# Substitutions in a minibinder against an MPN domain-containing protein

The target is an MPN domain-containing protein from Cyanophyceae.

Target sequence: MASEAELSNARCYGDSRSATIADLLVTLLGITHQKAQQVIENVCGQSNLLDKAIAWQRFREATPLELRAAGLTQPQVGKVQAAIELGRRAYLEIPKDQNPVIDDPAVAAALLGADMMWQRVERFAVIALDVKHRVIGVEIIAQGTQTECLAHPREIFGWLMRVGAVRGIIAHNHPSGSLEPSPDDIQLTRQILKGAQTLAVPILDHLIIGNGDYRSLRQTTSLWQETPQENY

Starting binder: MSFENVQKYAKFTLKIFDFLKGRENIREKFSRRAYRRLFERNIREFRRLAREFLRSSKNPKERRKVLKYLIIFRKLLAELRRRS

Structure prediction before any mutation:
Amino acid sequence: MASEAELSNARCYGDSRSATIADLLVTLLGITHQKAQQVIENVCGQSNLLDKAIAWQRFREATPLELRAAGLTQPQVGKVQAAIELGRRAYLEIPKDQNPVIDDPAVAAALLGADMMWQRVERFAVIALDVKHRVIGVEIIAQGTQTECLAHPREIFGWLMRVGAVRGIIAHNHPSGSLEPSPDDIQLTRQILKGAQTLAVPILDHLIIGNGDYRSLRQTTSLWQETPQENY
Amino acid sequence: MSFENVQKYAKFTLKIFDFLKGRENIREKFSRRAYRRLFERNIREFRRLAREFLRSSKNPKERRKVLKYLIIFRKLLAELRRRS
């Protein structure tokens, strides 16, 4: 049973979904709002306070020593880290069970279509897959001008490894709607497939996304014959 | 938004439905739910594009075709929800 103090704190604070990071720390730790703001500034840095995604990333990545230096006691550090892990499991583990398995390029194109079709600039996306080819993440890793999109193998594989992917799919859009790969697209794909073999993270396909259409480079080029990967 | 592009997206969305139907009864429950959500998301995007088109187009033949796609997707979505 929650203590009387814990019940009183819960009654004093509003809906957690609309709450700021400071509000959540007050609720979780029973500290003042002023103290919570100081902790946030010490963990996130003042320049990053306006970007919620960066602020949450900094809290997720903070070490116990960094949290103590920010002004938390050892028990409070434990509560913060446990709360973050509970949230991670409650939301990320459950949504992963609801993500599709990619067994055909049409499924990958459908996954990316709302985010990549009709865009004014090129975007380069990576789909992270587990051993069963279930989607575990999607990321836009590069965004260029209307005429160019620069993606490098280091950024692709760096992200795949950070999220624990064992396989990937890459894709980019052409704002013009053209499905034709450029010579640079072909050269980049060749480099990525060689890197996939070395790093043992197969890349199943490279999709070019047009406006209402797509093309699989695996199905329309010899690149996967030259440098074999896992099948869909 | 051109009629050609709206029509391409409608046909793409129908192709997704065909893949969903082909996998509906063979895969684990979570895979079926995932494919349904993918289809629903693409229908929402089609509706956005269709509304944008209908605001600006005055071609009655093209408008009728886009409205027909909207009806088709509403019926397909209702059928998927009835099966779940």

All structures and binding effects described here are computed predictions, not laboratory measurements.

## Trial 1: S31F, A34M, L38N

Q: Imagine the starting binder, our first baseline, with S31F, A34M and L38N. How does its affinity compare?

A: Predicted affinity is lower. In the baseline's helix 2, A34 rests against target Q98, N99 and P100, and L38 against target A110 and L111, while S31 has no steady partner. The variant cannot be placed reliably. Crowding at 34 or lost hydrophobic packing at 38 could be responsible.

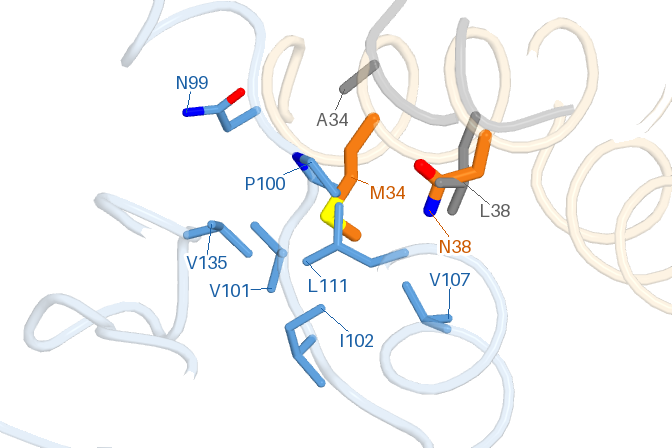
A34M and L38N overlaid on the baseline pose near target P100 and L111, with old side chains gray, new ones orange and target residues blue. Only one of the repeated predictions is pictured each time, with dashes for its possible hydrogen bonds; the description keeps to bonds found in a majority of the models.

## Trial 2: R33H, Y35R

Q: Does the design bind better or worse after R33H and Y35R?

A: Worse, by prediction. In helix 2, binder R33 only grazes target Q98, but Y35 packs against target P100 and V107 and hydrogen-bonds to the V101 backbone. Trading that ring for a flexible, charged chain seems the likelier cost, though the new pose is uncertain.

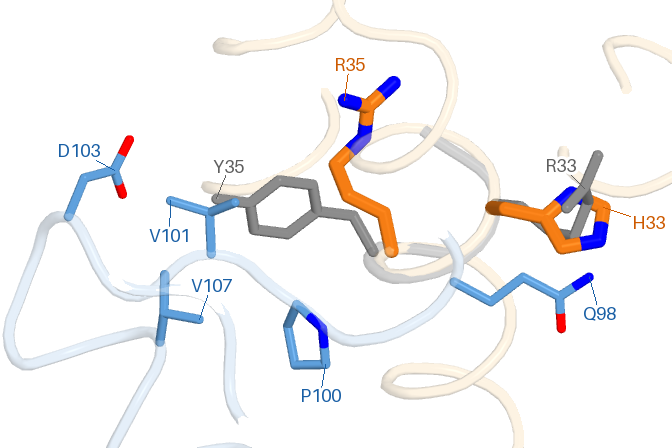
R33H and Y35R near target Q98, P100, V101 and V107.

## Trial 3: Y9M, F12V

Q: With Y9M and F12V swapped in, does the binder hold on differently?

A: Yes, its predicted hold weakens. These helix 1 rings share target M117, with Y9 also covering target W118, and F12 reaching target A109, A110 and Y214. No dependable pose emerges, but methionine and valine plausibly cover less of this nonpolar surface.

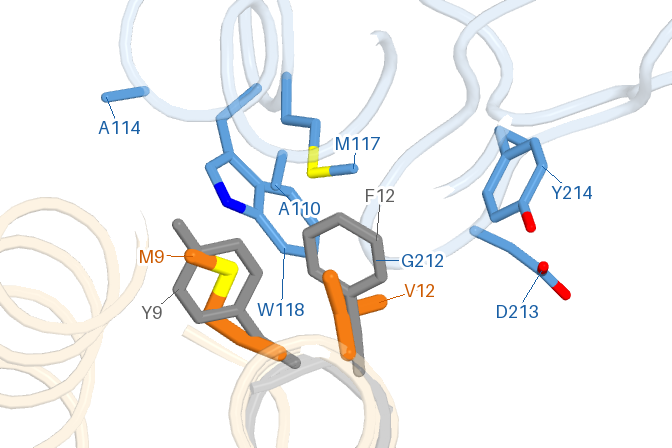
Y9M and F12V overlaid on the baseline pose near target A110, M117, W118 and Y214.

## Trial 4: E45M

Q: Imagine E45M as the only substitution. How does affinity compare?

A: Predicted affinity is comparable, so the baseline stays. Binder E45, in helix 2, touches target A114, whereas methionine lies against target W118. Exchanging one contact for another apparently gains little.

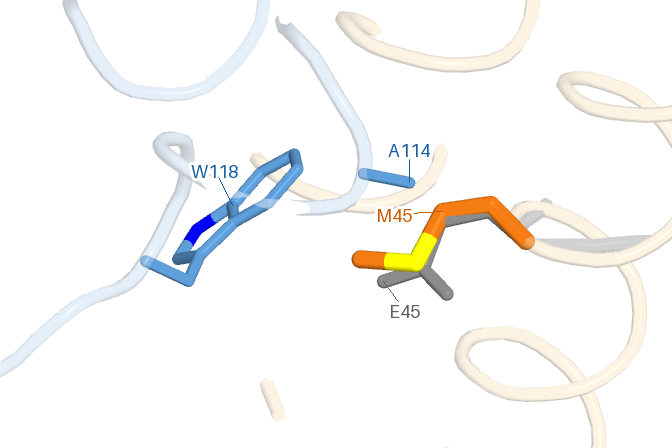
E45M beside target A114 and W118.

## Trial 5: R23A, E28K, Y35L

Q: Is binding better or worse after R23A, E28K and Y35L?

A: It is predicted to be worse, with no clear pose. Alanine cannot keep the salt bridge from helix 1's R23 to target D103, and leucine lacks the hydroxyl Y35 offers the target backbone. Binder E28, in a loop, has no steady contact to lose. The separate effects are unresolved.

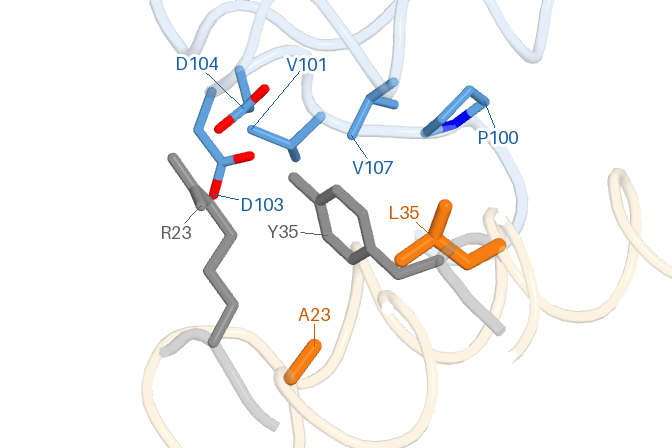
R23A and Y35L near target P100, V101 and D103.

## Trial 6: F30H, S31L, Y35G

Q: Do F30H, S31L and Y35G change the binder's hold?

A: Yes, the modelled hold loosens, and its geometry is uncertain. Binder F30 normally lies against target D97 and R134. Glycine at 35 removes the ring covering target P100 and may destabilize helix 2. Tyrosine seems valuable there, although this trial, like trials 2 and 5, changes other residues too.

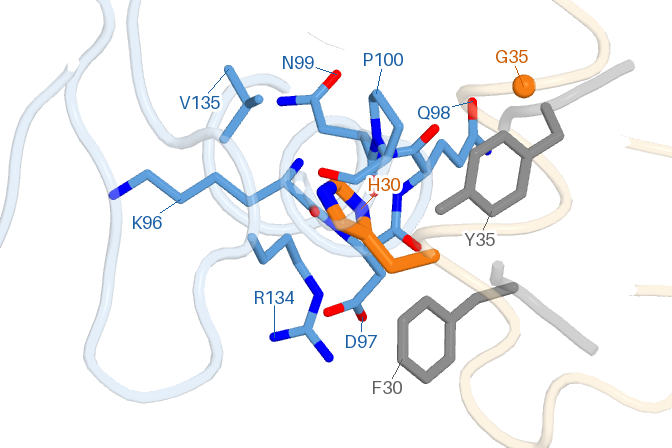
F30H and Y35G overlaid on the baseline pose near target D97, P100 and R134.

## Trial 7: N5W, E45L

Q: Picture the baseline with N5W and E45L. How does affinity compare?

A: Computed affinity is roughly unchanged, and neither substitution is kept. Binder N5, in helix 1, touches target W118, and E45 touches target A114. More hydrophobic side chains might suit that patch, but without a trustworthy pose their contacts are unknown.

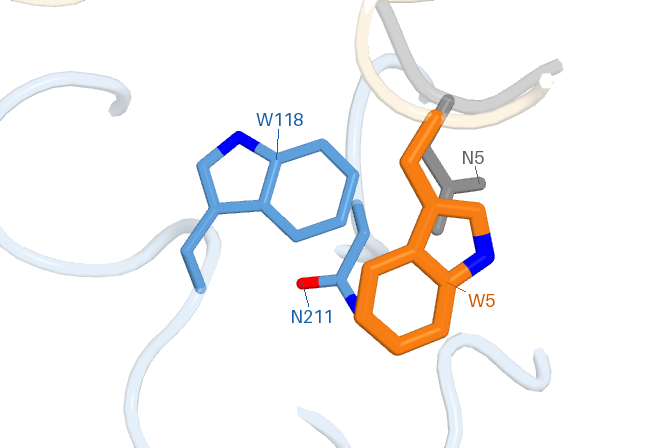
N5W near target W118 and N211.

## Trial 8: E28D, L49I

Q: Does the design bind better or worse after E28D and L49I?

A: Better, by prediction, and this becomes the baseline. Unlike E28, the shorter D28 forms a salt bridge with target R134, to which binder S31 now hydrogen-bonds. In helix 2, I49 keeps leucine's contact with target W118. Binder Y9 and I16 also gain contacts with target G212 and A106, respectively. The new polar links are a plausible cause, but neither substitution is isolated.

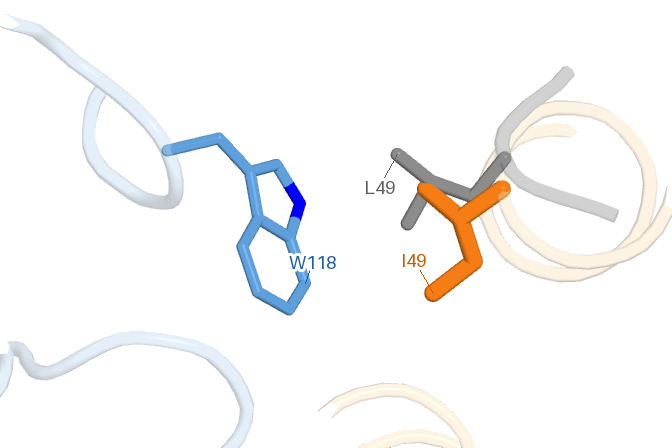
L49I beside target W118.

## Trial 9: K8F, R41Q

Q: With K8F and R41Q swapped in, does the binder hold on differently?

A: Yes, its predicted hold is far weaker. In the baseline, helix 1's K8 touches target G212 and forms a salt bridge with D213, while helix 2's R41 hydrogen-bonds to the target's L111 backbone. The variant's placement is unclear, but phenylalanine cannot pair charges, and glutamine may be too short to replace arginine.

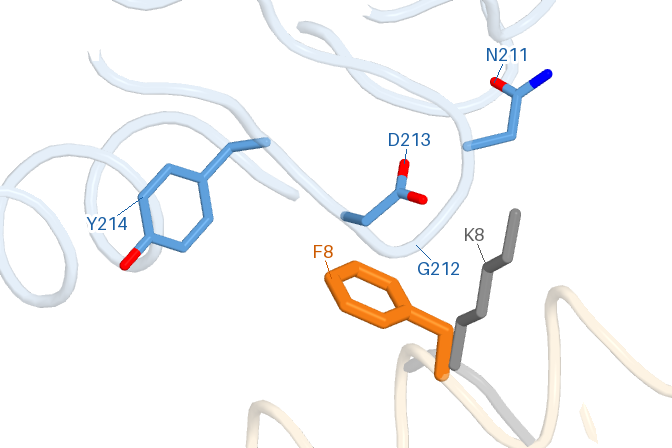
K8F overlaid on the baseline pose near target G212 and D213.

## Trial 10: I49V

Q: Imagine a version differing only by I49V. How does its affinity compare?

A: Predicted affinity is higher, and V49 joins the baseline. Valine still meets target W118, while binder I16 loses contact with target A106. The smaller side chain may fit beside tryptophan more comfortably, but the contacts do not explain the gain.

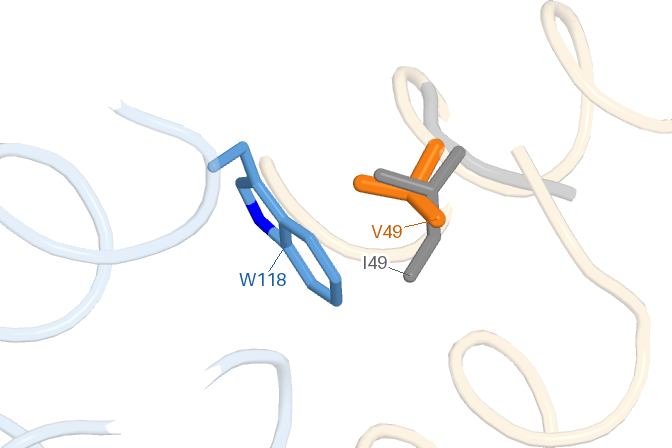
I49V beside target W118.

## Trial 11: M1Q, R33F

Q: Is binding better or worse after M1Q and R33F?

A: It is predicted to be far worse, with no reliable pose. In this baseline, the binder's terminal M1 lies against target W118, and R33 against target D97. Polar glutamine may suit the tryptophan poorly, and phenylalanine removes a positive charge beside the aspartate.

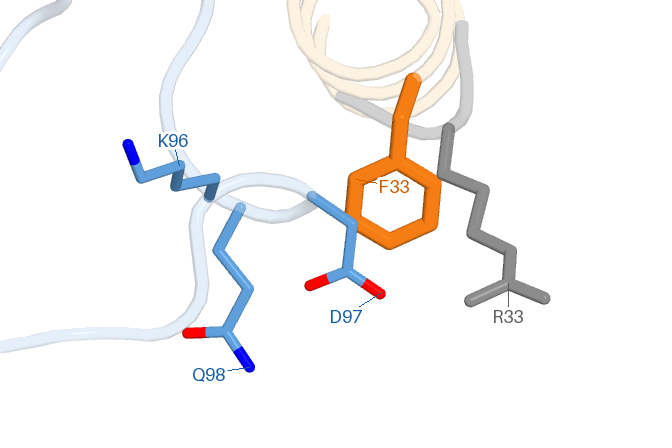
R33F overlaid on the baseline pose near target K96, D97 and Q98.

## Trial 12: K8E, N42F

Q: Do K8E and N42F change the binder's hold?

A: Yes, the expected hold weakens sharply. Glutamate replaces the binder's salt-bridging lysine and could repel target D213. In helix 2, N42 touches target A110 and hydrogen-bonds to its backbone, a bond that phenylalanine's side chain cannot make. With the new pose unresolved, both explanations are tentative.

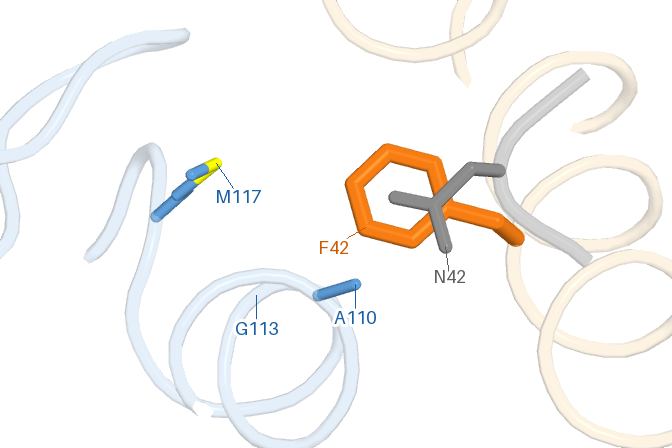
N42F near target A110, G113 and M117.

## Trial 13: F19I, F30G, S31T

Q: Picture the baseline with F19I, F30G and S31T. How does affinity compare?

A: Predicted affinity is far higher, and all three are kept. In helix 1, F19 packs against target D104 and A106, which I19 only brushes. Binder F30 lies against target K96 and D97, whereas G30 scarcely reaches the target. T31 preserves the hydrogen bond to target R134.

Binder I16 regains target A106, while binder R33 and A34 lose contacts with target D97. Removing the bulky rings may let the helices settle better, though no single substitution can be credited.

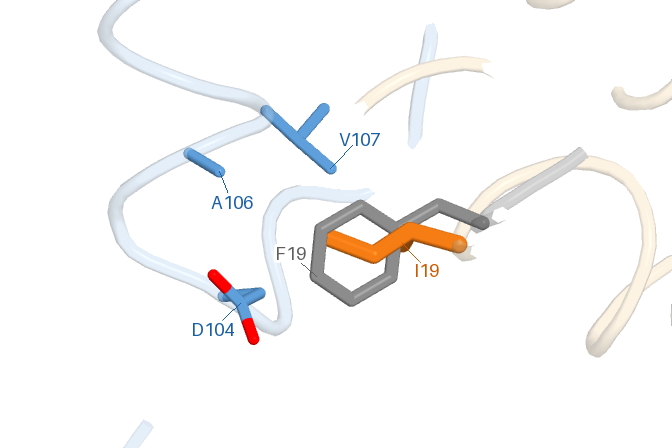
F19I near target D104, A106 and V107.

## Trial 14: K8R, R83L

Q: Does the design bind better or worse after K8R and R83L?

A: Far worse, according to the prediction. Binder R8 keeps lysine's salt bridge with target D213 and adds a hydrogen bond to the N211 backbone. Position 83, in helix 3, has no steady target contact either way. Binder R33 gains a salt bridge with target D97, while binder E45 loses a hydrogen bond to target W118. These shifts do not explain so large a drop.

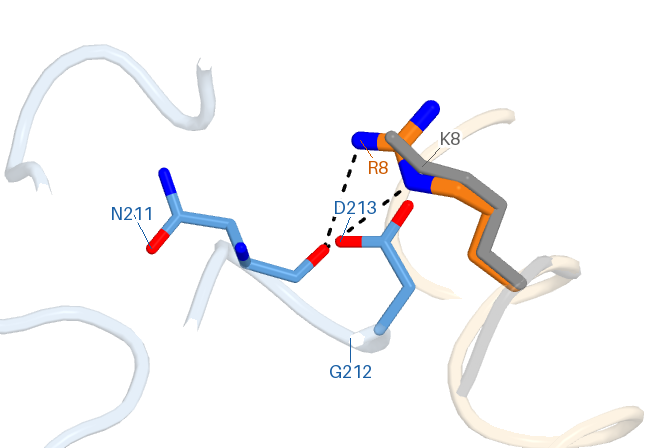
K8R near target N211, G212 and D213.

## Trial 15: I16L, N25K, R36F

Q: With I16L, N25K and R36F swapped in, does the binder hold on differently?

A: Not really: predicted binding is similar, and the baseline stays. In helix 1, L16 keeps target A110 but trades A106 for V107. Binder positions 25 (loop) and 36 (helix 2) lack steady partners before and after. Binder F12 gains target A106 and loses M117, and binder N42 loses its hydrogen bond to target A110. These changes may cancel out.

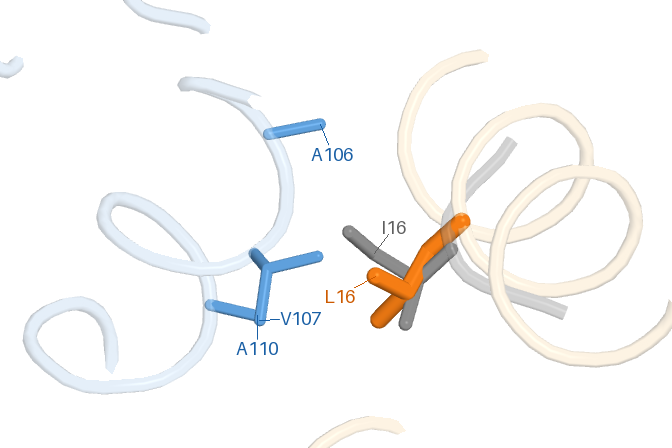
I16L near target A106, V107 and A110.

## Trial 16: I16L, E24M

Q: Imagine I16L paired with E24M instead. How does affinity compare with the baseline?

A: Predicted affinity is higher, and both are kept. Binder L16 retains only target A110, while binder F12 picks up target A106 and N42 again loses its hydrogen bond. Neither E24 nor M24, in helix 1, steadily touches the target. Since trial 15 also carries I16L, the accompanying substitutions presumably make the difference, though the contacts do not show how.

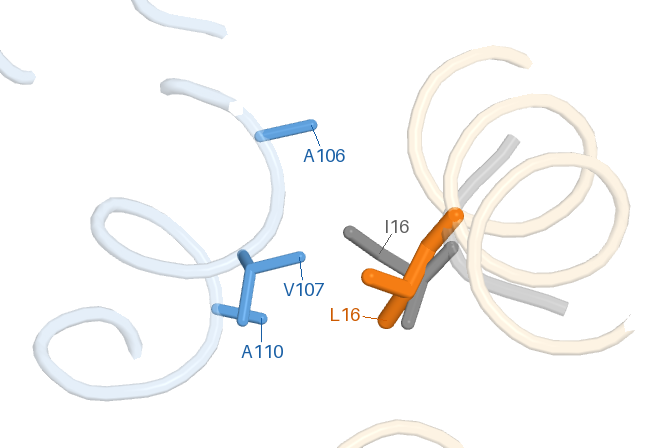
I16L beside target A106, V107 and A110.

## The resulting design

The best design comes from trial 16 and carries I16L, F19I, E24M, E28D, F30G, S31T and, overall, L49V. It is predicted to bind far better than the start, with a confidently modelled interface.

Final sequence: MSFENVQKYAKFTLKLFDILKGRMNIRDKGTRRAYRRLFERNIREFRRVAREFLRSSKNPKERRKVLKYLIIFRKLLAELRRRS

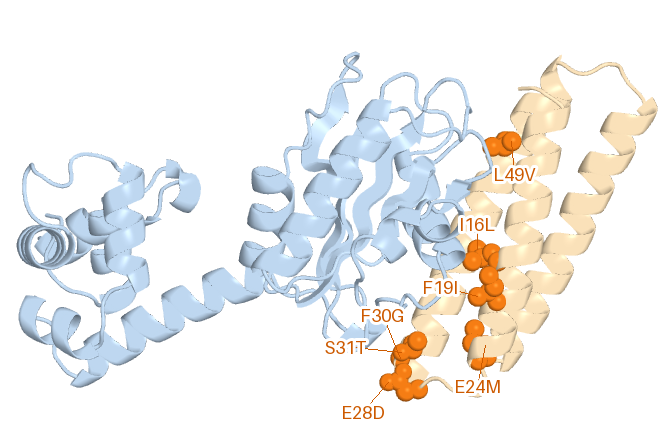
The final complex, with the target pale blue, the binder pale orange and substituted side chains as orange spheres.

## What this target wants

The predictions favor nonpolar packing bordered by polar links. Aromatic binder Y9 and F12 cover the patch around target M117, aliphatic L16 and L38 meet target A110, and Y35 engages target P100 and V101. Binder M1 and V49 flank target W118, with valine preferred over isoleucine at 49.

For charge pairing, the favored design sets binder K8 against target D213, R23 and R27 against target D103, R33 against target D97, and D28, supported by T31, against target R134. Binder R41 bonds to the target backbone at L111.

The predictions also favor less bulk at binder positions 19 and 30. They argue against removing the rings at 9, 12 and 35, making 38 polar, or losing the positive charges facing target aspartates. Most of these preferences come from grouped substitutions, so each position's share remains an inference.